# Side chains at the interface of a minibinder and the putative HNH nuclease YajD

Target, YajD from Bacillota (possibly one domain of the protein): MNKKLYNYIITGDVDKFYNDRIWRKKRRYIIERDNKECQKCKRKGGYSKATCVHHKKHLKEYPLLALDDDNLESLCDTCHNEEHPEKLIKNTKEKFTTEERWE

Starting binder, 91 residues: GPSPAEQVEALLELQARVERLARAALRIEKISDRVVFRSHRNPNVLVANLAAILDLTGVTESTKQGTIDLVKSLQEDLREEVEKREREANQ

Here is the predicted structure of the unmutated complex.
């Protein structure tokens, strides 16, 4: 882990991390490793084109795994949104946790 | 430049992150804090202990080496700042 990238992560400069040349090179490598296909769709027996590279253990909590190949997998947008349920659940929870969830 | 106190805090934070990885990988609550807390007294002991802990985490060799290099870089920053302040205090 490069000290510059580590500092981007711990200071919350996630945009600088994702725009850095080292991350873009690693992202490209992981997409090629994964044959440009979403790994979650592949495990389900389906196919979707990869559109992003996902950190299995989240970047903010596990900065030391930011470039670890085993912590990275290619996903499509749909599967990526499923892996971040706190964002989807927060928006959906505000709709469901009122009264509609119990009806 | 960061002060020696800030650099010690950065080393302690990095130590805590290695311990978090080990707890997650081994499903144990505690790794010997005393070994890691002695890092500033003997930097080679810290590196050896973190390397051993990182081997238990199952991280890739690249992640292990990158983490060790980061620790050594922060230790070097601390050493240089302490020496600078000692030179300034002696003038």
């Amino acid at each position: 882990m490069n000290k510059k990238l580590y500092n981007y992560i711990i200071t919350g400069d996630v945009d600088k991390f994702y725009n850095d040349r080292i991350w873009r090179k690693k992202r490209r490598y992981i997409i090629e490793r994964d044959n440009k296909e979403c790994q979650k769709c592949k495990r389900k027996g389906g196919y979707s084109k990869a559109t992003c590279v996902h950190h299995k253990k989240h970047l903010k909590e596990y900065p030391l795994l930011a470039l670890d190949d085993d912590n990275l997998e290619s996903l499509c947008d749909t599967c990526h949104n499923e892996e971040h349920p706190e964002k989807l659940i927060k928006n959906t929870k505000e709709k469901f946790t009122t009264e509609e969830r119990w009806e | 430049g960061p002060s020696p106190a800030e650099q010690v805090e950065a080393l302690l934070e990095l130590q805590a992150r290695v311990e978090r990885l080990a707890r997650a990988a081994l499903r144990i609550e505690k790794i010997s804090d005393r070994v890691v807390f002695r890092s500033h007294r003997n930097p080679n002991v810290l590196v050896a202990n973190l390397a051993a802990i990182l081997d238990l985490t199952g991280v890739t060799e690249s992640t292990k080496q990158g983490t060790i290099d980061l620790v050594k870089s922060l230790q070097e920053d601390l050493r240089e700042e302490v020496e600078k302040r000692e030179r300034e205090a002696n003038q």

The binder starts with two helices against the target. On helix 1, Leu14, Arg17, Arg20 and Leu21 cover the target's Tyr6 and its loop from Tyr62 to Leu65. Thr60 and Thr63, around the start of helix 3, hydrogen-bond to target Asp68. Further along, Leu70 rests against target Lys3 and Tyr6, while Ser73 and Asp77 make polar contacts with that lysine.

All structures and binding outcomes here are computed predictions, not assay measurements. Each variant is built on the baseline, the best design up to that point. Target residues are labelled as such; the rest are the binder's.

## Helix 1 and the target's Tyr62 loop

The model says Arg20Ser with Leu21Phe greatly weakens the interface. Arg20 lies against target Tyr62, and Leu21 against target Tyr62, Leu64 and Leu65. Serine may remove cover while the rigid ring crowds this hydrophobic patch, but the variant has no reliable placement in which to check that.

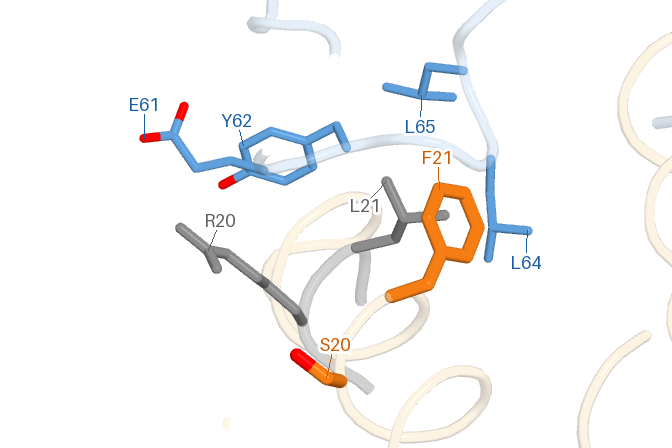
Leu21Phe and Arg20Ser overlaid on the baseline pose near target Tyr62, Leu64 and Leu65, with old side chains gray, new ones orange and target residues blue. Only one of the repeated predictions is pictured each time, with dashes for its possible hydrogen bonds; a bond that most other predictions lack is treated as absent in the text.

Computed for Glu13Tyr, Arg20Tyr and Leu70Trp: much weaker binding, with no dependable pose. Glu13 only grazes target Tyr6, whereas Arg20 and Leu70 sit directly in the interface. The aromatic rings may be too bulky there.

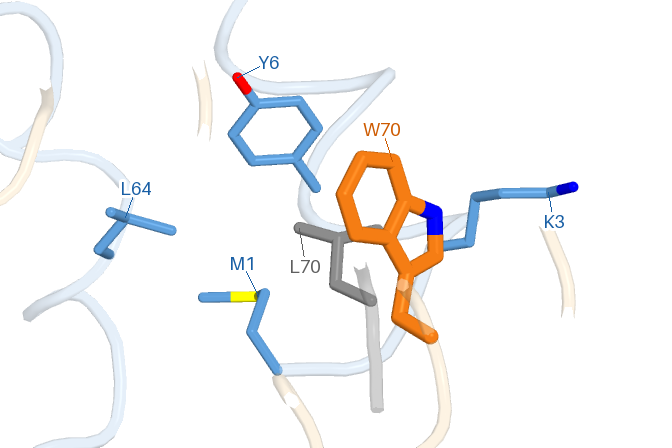
Leu70Trp overlaid on the baseline pose beside target Met1, Lys3, Tyr6 and Leu64.

In this model, Val8Glu with Ser73Glu appears to leave the binder far better at binding. Val8 has no lasting contact, but Glu8 forms a salt bridge with target Lys57 and both hydrogen-bonds to and leans against target Tyr62. Glu73 trades serine's hydrogen bond to target Lys3 for side-chain packing.

The pose also shifts: Leu11 and Leu12 reach target Tyr62, Leu11 meets target Leu65, and Leu14 and Arg17 leave target Tyr6. Both acids sit beside target lysines, so charge complementarity is a plausible explanation. This becomes the baseline.

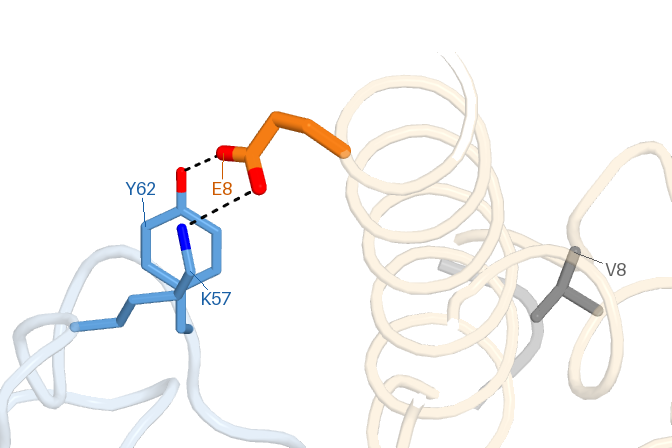
Val8Glu near target Lys57 and Tyr62, with the old binder overlaid on the new pose.

## The binder's N-terminus and its two contact helices

The model says Gly1Asn with Ser62Glu weakens the interface severely, leaving the binder's placement uncertain. Neither original residue touches the target consistently, so the contacts don't explain it.

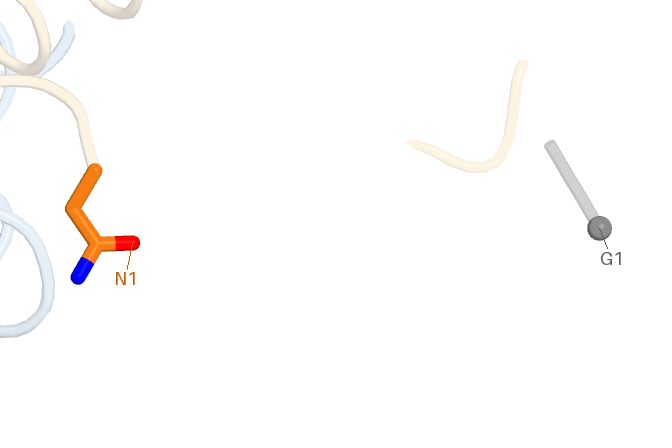
Gly1Asn overlaid on the baseline pose, with no target residue close enough to draw.

Computed for Glu8Lys, Leu11Met and Leu14Phe: much weaker binding. Met11 and Phe14 keep the leucines' hydrophobic partners. Lys8, however, loses the salt bridge and hydrogen bond and only brushes target Tyr62. A positive charge near target Lys57 is the likeliest problem, though it isn't tested alone.

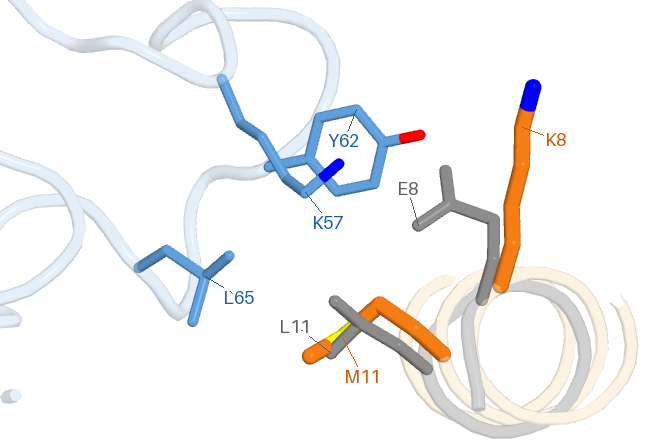
Leu11Met and Glu8Lys beside target Lys57, Tyr62 and Leu65.

In this model, Gln15Leu, Gly66Asn and Leu70Val appear to make binding far worse. Gln15 lies along the target loop and hydrogen-bonds to the backbone of target Glu61 and Leu64. Leucine's side chain cannot make those bonds, and it loses steady contact. Asn66 still bonds to target Met1, and Val70 stays against target Lys3 and Tyr6. The pose shifts and Glu8 loses its contacts, which suggests that Gln15 helps hold helix 1 in register.

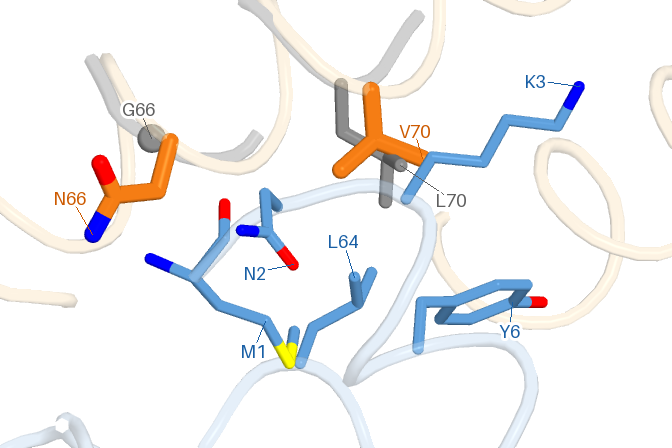
Leu70Val and Gly66Asn near target Met1, Asn2, Lys3, Tyr6 and Leu64.

The model says Val35Ile, Glu73Asp and Arg79Lys weaken the interface sharply, and it finds no convincing pose. Of the original residues, only Glu73 keeps contact with the target, at Lys3. Aspartate has the same charge but is one carbon shorter and less favorable in a helix, and either could matter.

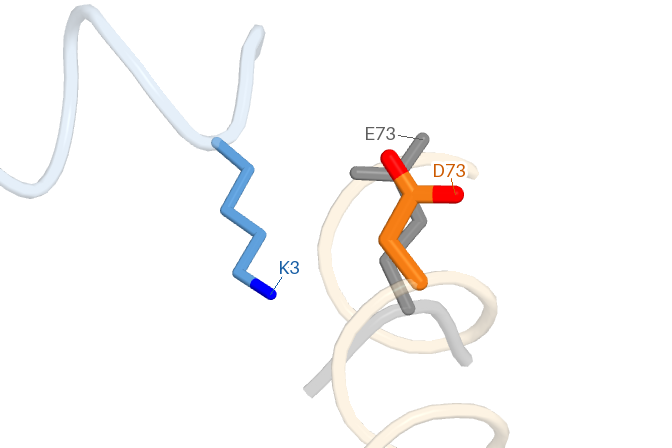
Glu73Asp beside target Lys3.

## Around the start of helix 3

Computed for Val59Met, Ser62Glu and Glu81Gln: tighter binding. Val59 touches target Leu65, and the longer methionine reaches target Leu64 too. Glu62 adds a salt bridge to target Lys26 where serine had no steady partner, although it also approaches the like-charged target Asp69. Gln81 stays off the interface, and Glu73 now hydrogen-bonds to the backbone of target Lys3.

The extra hydrophobic cover and the ion pair could both contribute. Ser62Glu also appeared in the losing Gly1Asn variant, so it is no guarantee of a gain. All three changes join the baseline.

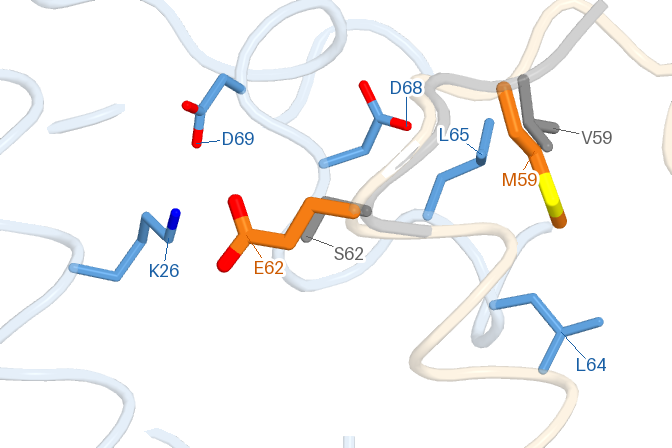
Val59Met and Ser62Glu among target Lys26, Leu64, Leu65, Asp68 and Asp69.

In this model, Ala22Val, Glu62Val and Thr67Ser appear to leave binding far poorer, without a trustworthy pose. Valine at 62 cannot form the salt bridge, and at 22 it adds a branch where alanine fits against target Tyr6. Thr67 only skims target Leu64, making it a less obvious cause.

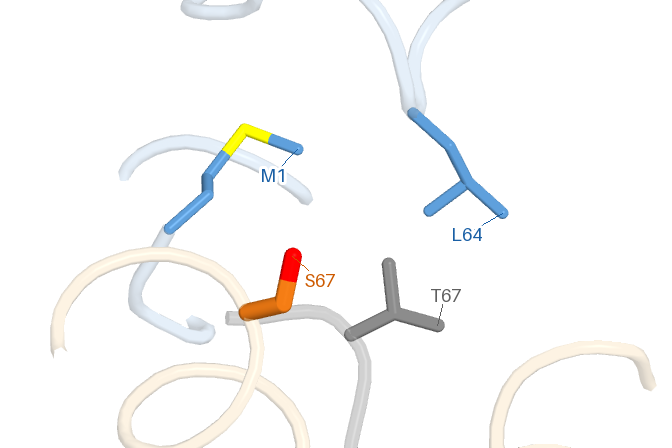
Thr67Ser overlaid on the baseline pose near target Met1 and Leu64.

## Against the target's first helix

The model says Ala22Gly, Leu26Glu and Leu70Arg greatly weaken the interface, with no clear placement. The original side chains are all nonpolar and lie against target Tyr6, Asn7 and Lys3. Glycine removes a contact surface and may loosen the helix, while arginine probably brings unwelcome positive charge toward target Lys3.

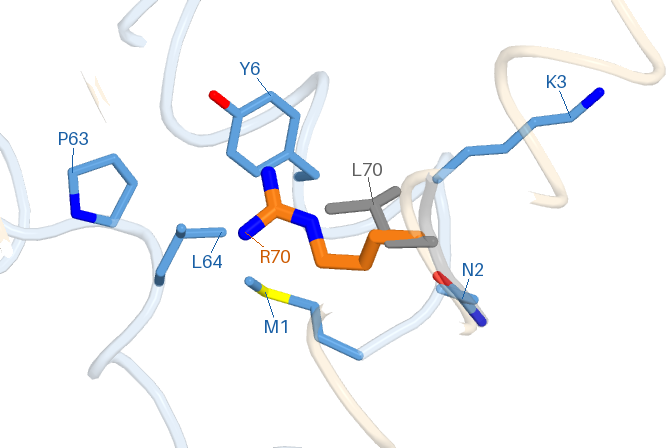
Leu70Arg overlaid on the baseline pose near target Met1, Lys3, Tyr6 and Leu64.

Computed for Ala16Glu with Arg23Phe: weaker binding. Position 16 makes no steady contact either way. Arg23 hydrogen-bonds to the backbone of target Ile10, whereas phenylalanine only rests against that residue. The nonpolar contact seems not to repay the lost bond.

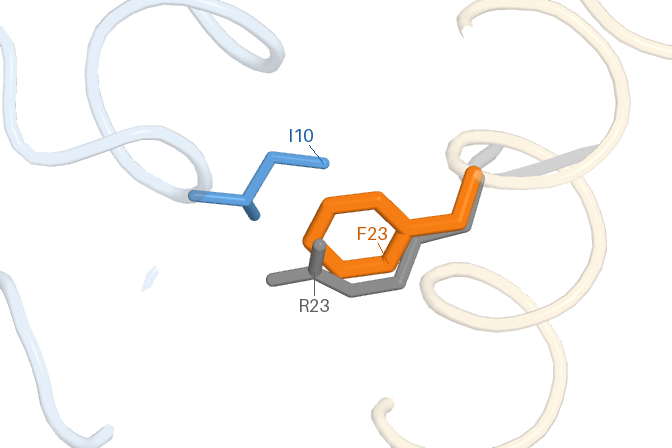
Arg23Phe beside target Ile10.

## The acidic residues and the flanks of helix 1

In this model, Glu8Lys, Glu62Lys and Glu73Asp appear to leave the binder much worse at binding, and its pose is unresolved. The glutamates engage target Lys57, Lys26 and Lys3, respectively. Reversing two charges probably turns attraction into repulsion, and the shorter Asp73 may not reach its backbone partner.

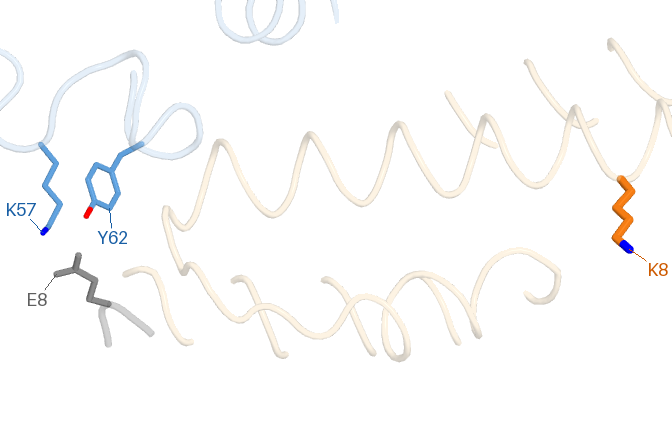
Glu8Lys overlaid on the baseline pose near target Lys57 and Tyr62.

The model says Glu8Met, Ala22Val and Ile28Ser weaken the interface. Met8 keeps none of glutamate's contacts, Val22 comes away from target Tyr6, and Ser28 loses isoleucine's hold on target Ile10 and Thr11. Val18 and Arg23 also lose contacts, so helix 1 seems to loosen at both ends.

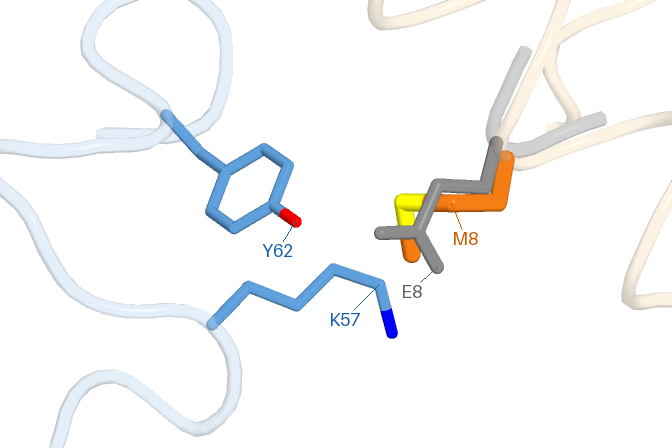
Glu8Met near target Lys57 and Tyr62.

Computed for Glu8Val, Ala22Thr and Leu70Phe: far weaker binding and no settled pose. Valine cannot supply glutamate's polar bonds, and the other two changes add bulk where the baseline meets target Tyr6. Any of these could be responsible.

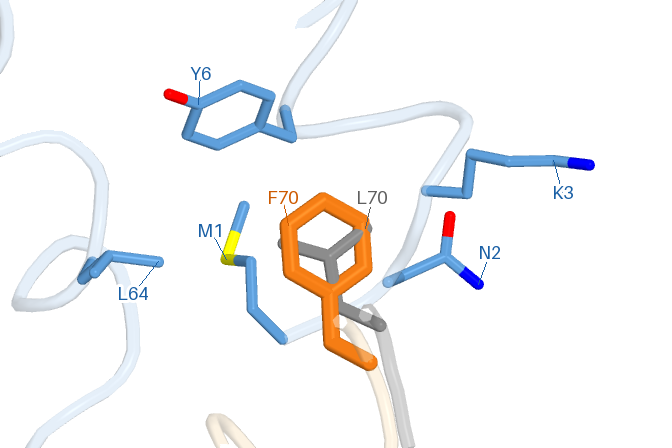
Leu70Phe near target Met1, Lys3, Tyr6 and Leu64.

## The outer surface and the rim of the interface

In this model, Glu13Ser, Pro43Ile and Lys72Glu appear to leave the binder better at binding. None of these positions holds a steady target contact, before or after. Elsewhere, Glu19 meets target Ile10, Gly66 regains its backbone bond with target Met1, and Thr67 settles against target Leu64, while Val18 and Asp77 lose some packing.

The effect looks indirect. Replacing proline could steady helix 2, but the contacts don't establish a cause. This is the new baseline.

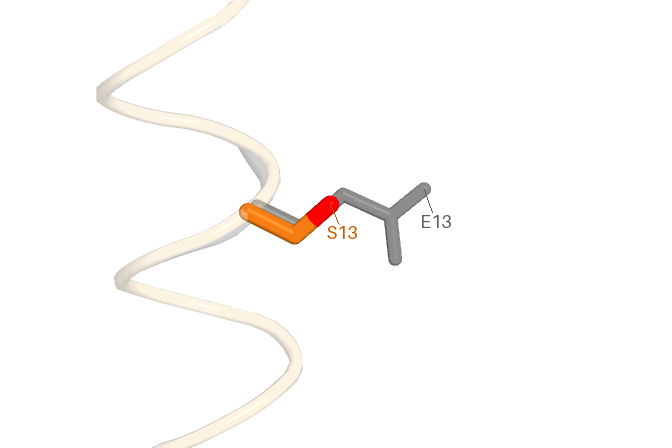
Glu13Ser, with no target residue close enough to draw.

The model says Arg23Gln with Asp77Phe weakens the interface heavily, leaving no reliable pose. Phenylalanine cannot replace Asp77's salt bridge with target Lys3, and glutamine may be too short for Arg23's bond to the backbone of target Ile10.

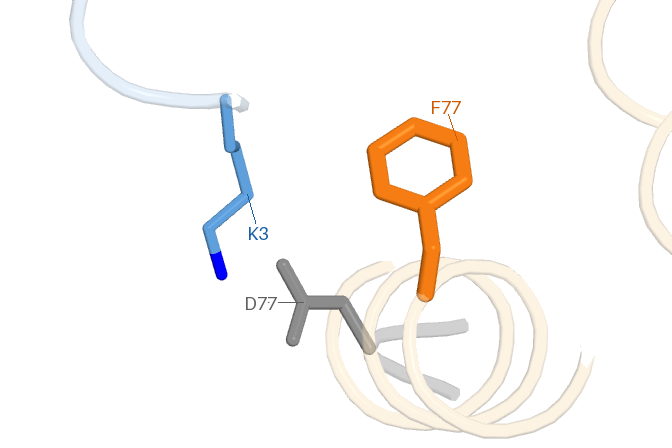
Asp77Phe overlaid on the baseline pose beside target Lys3.

Computed for Glu8Asp, Leu26Glu and Leu74Ser: much weaker binding, with the placement again in doubt. Asp8 keeps the charge but may not span target Lys57 and Tyr62. Glu26 puts a charge where leucine lies against target Lys3 and Asn7. Leu74 has only marginal contact with target Lys3, though serine could disturb the binder's own packing.

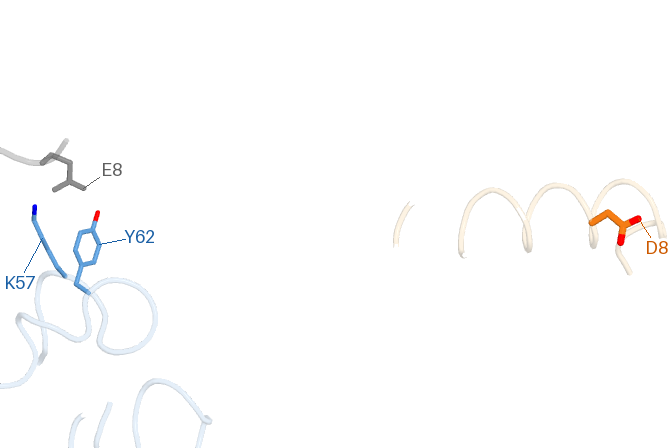
Glu8Asp overlaid on the baseline pose near target Lys57 and Tyr62.

## The whole interface

The best design carries Val8Glu, Glu13Ser, Pro43Ile, Val59Met, Ser62Glu, Lys72Glu, Ser73Glu and Glu81Gln. It is predicted to bind far better than the start, with a confidently modelled interface.

Final binder: GPSPAEQEEALLSLQARVERLARAALRIEKISDRVVFRSHRNINVLVANLAAILDLTGMTEETKQGTIDLVEELQEDLREQVEKREREANQ

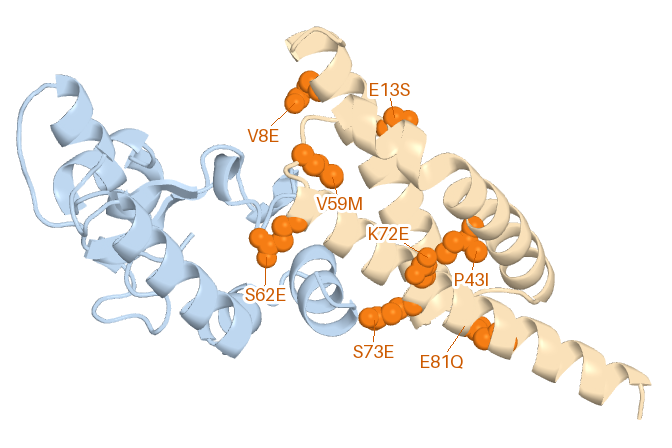
The final complex, with the target pale blue, the binder pale orange and side chains that differ from the start as orange spheres.

No variant isolates a single change, so the preferences below are inferences. The predictions favor acids facing the target's lysines: Glu8 at target Lys57, Glu62 at target Lys26, and Glu73 and Asp77 at target Lys3.

They also favor aliphatic cover for the hydrophobic surface. Leu11, Leu12, Leu14 and Met59 meet the target's Tyr62 loop, while Val18, Ala22, Leu26, Ile28 and Leu70 line its first helix. Hydrogen bonds appear to set the register, with Gln15 and Arg23 reaching the target backbone and Thr60 and Thr63 holding target Asp68.

The predictions argue against reversing or removing those acidic charges, shortening Glu8 or Glu73 to aspartate, charging Leu26, or making Gln15 or Arg23 nonpolar. Near target Tyr6, they favor keeping a small alanine at 22 and a leucine at 70, since every variant that replaces either is computed to bind worse.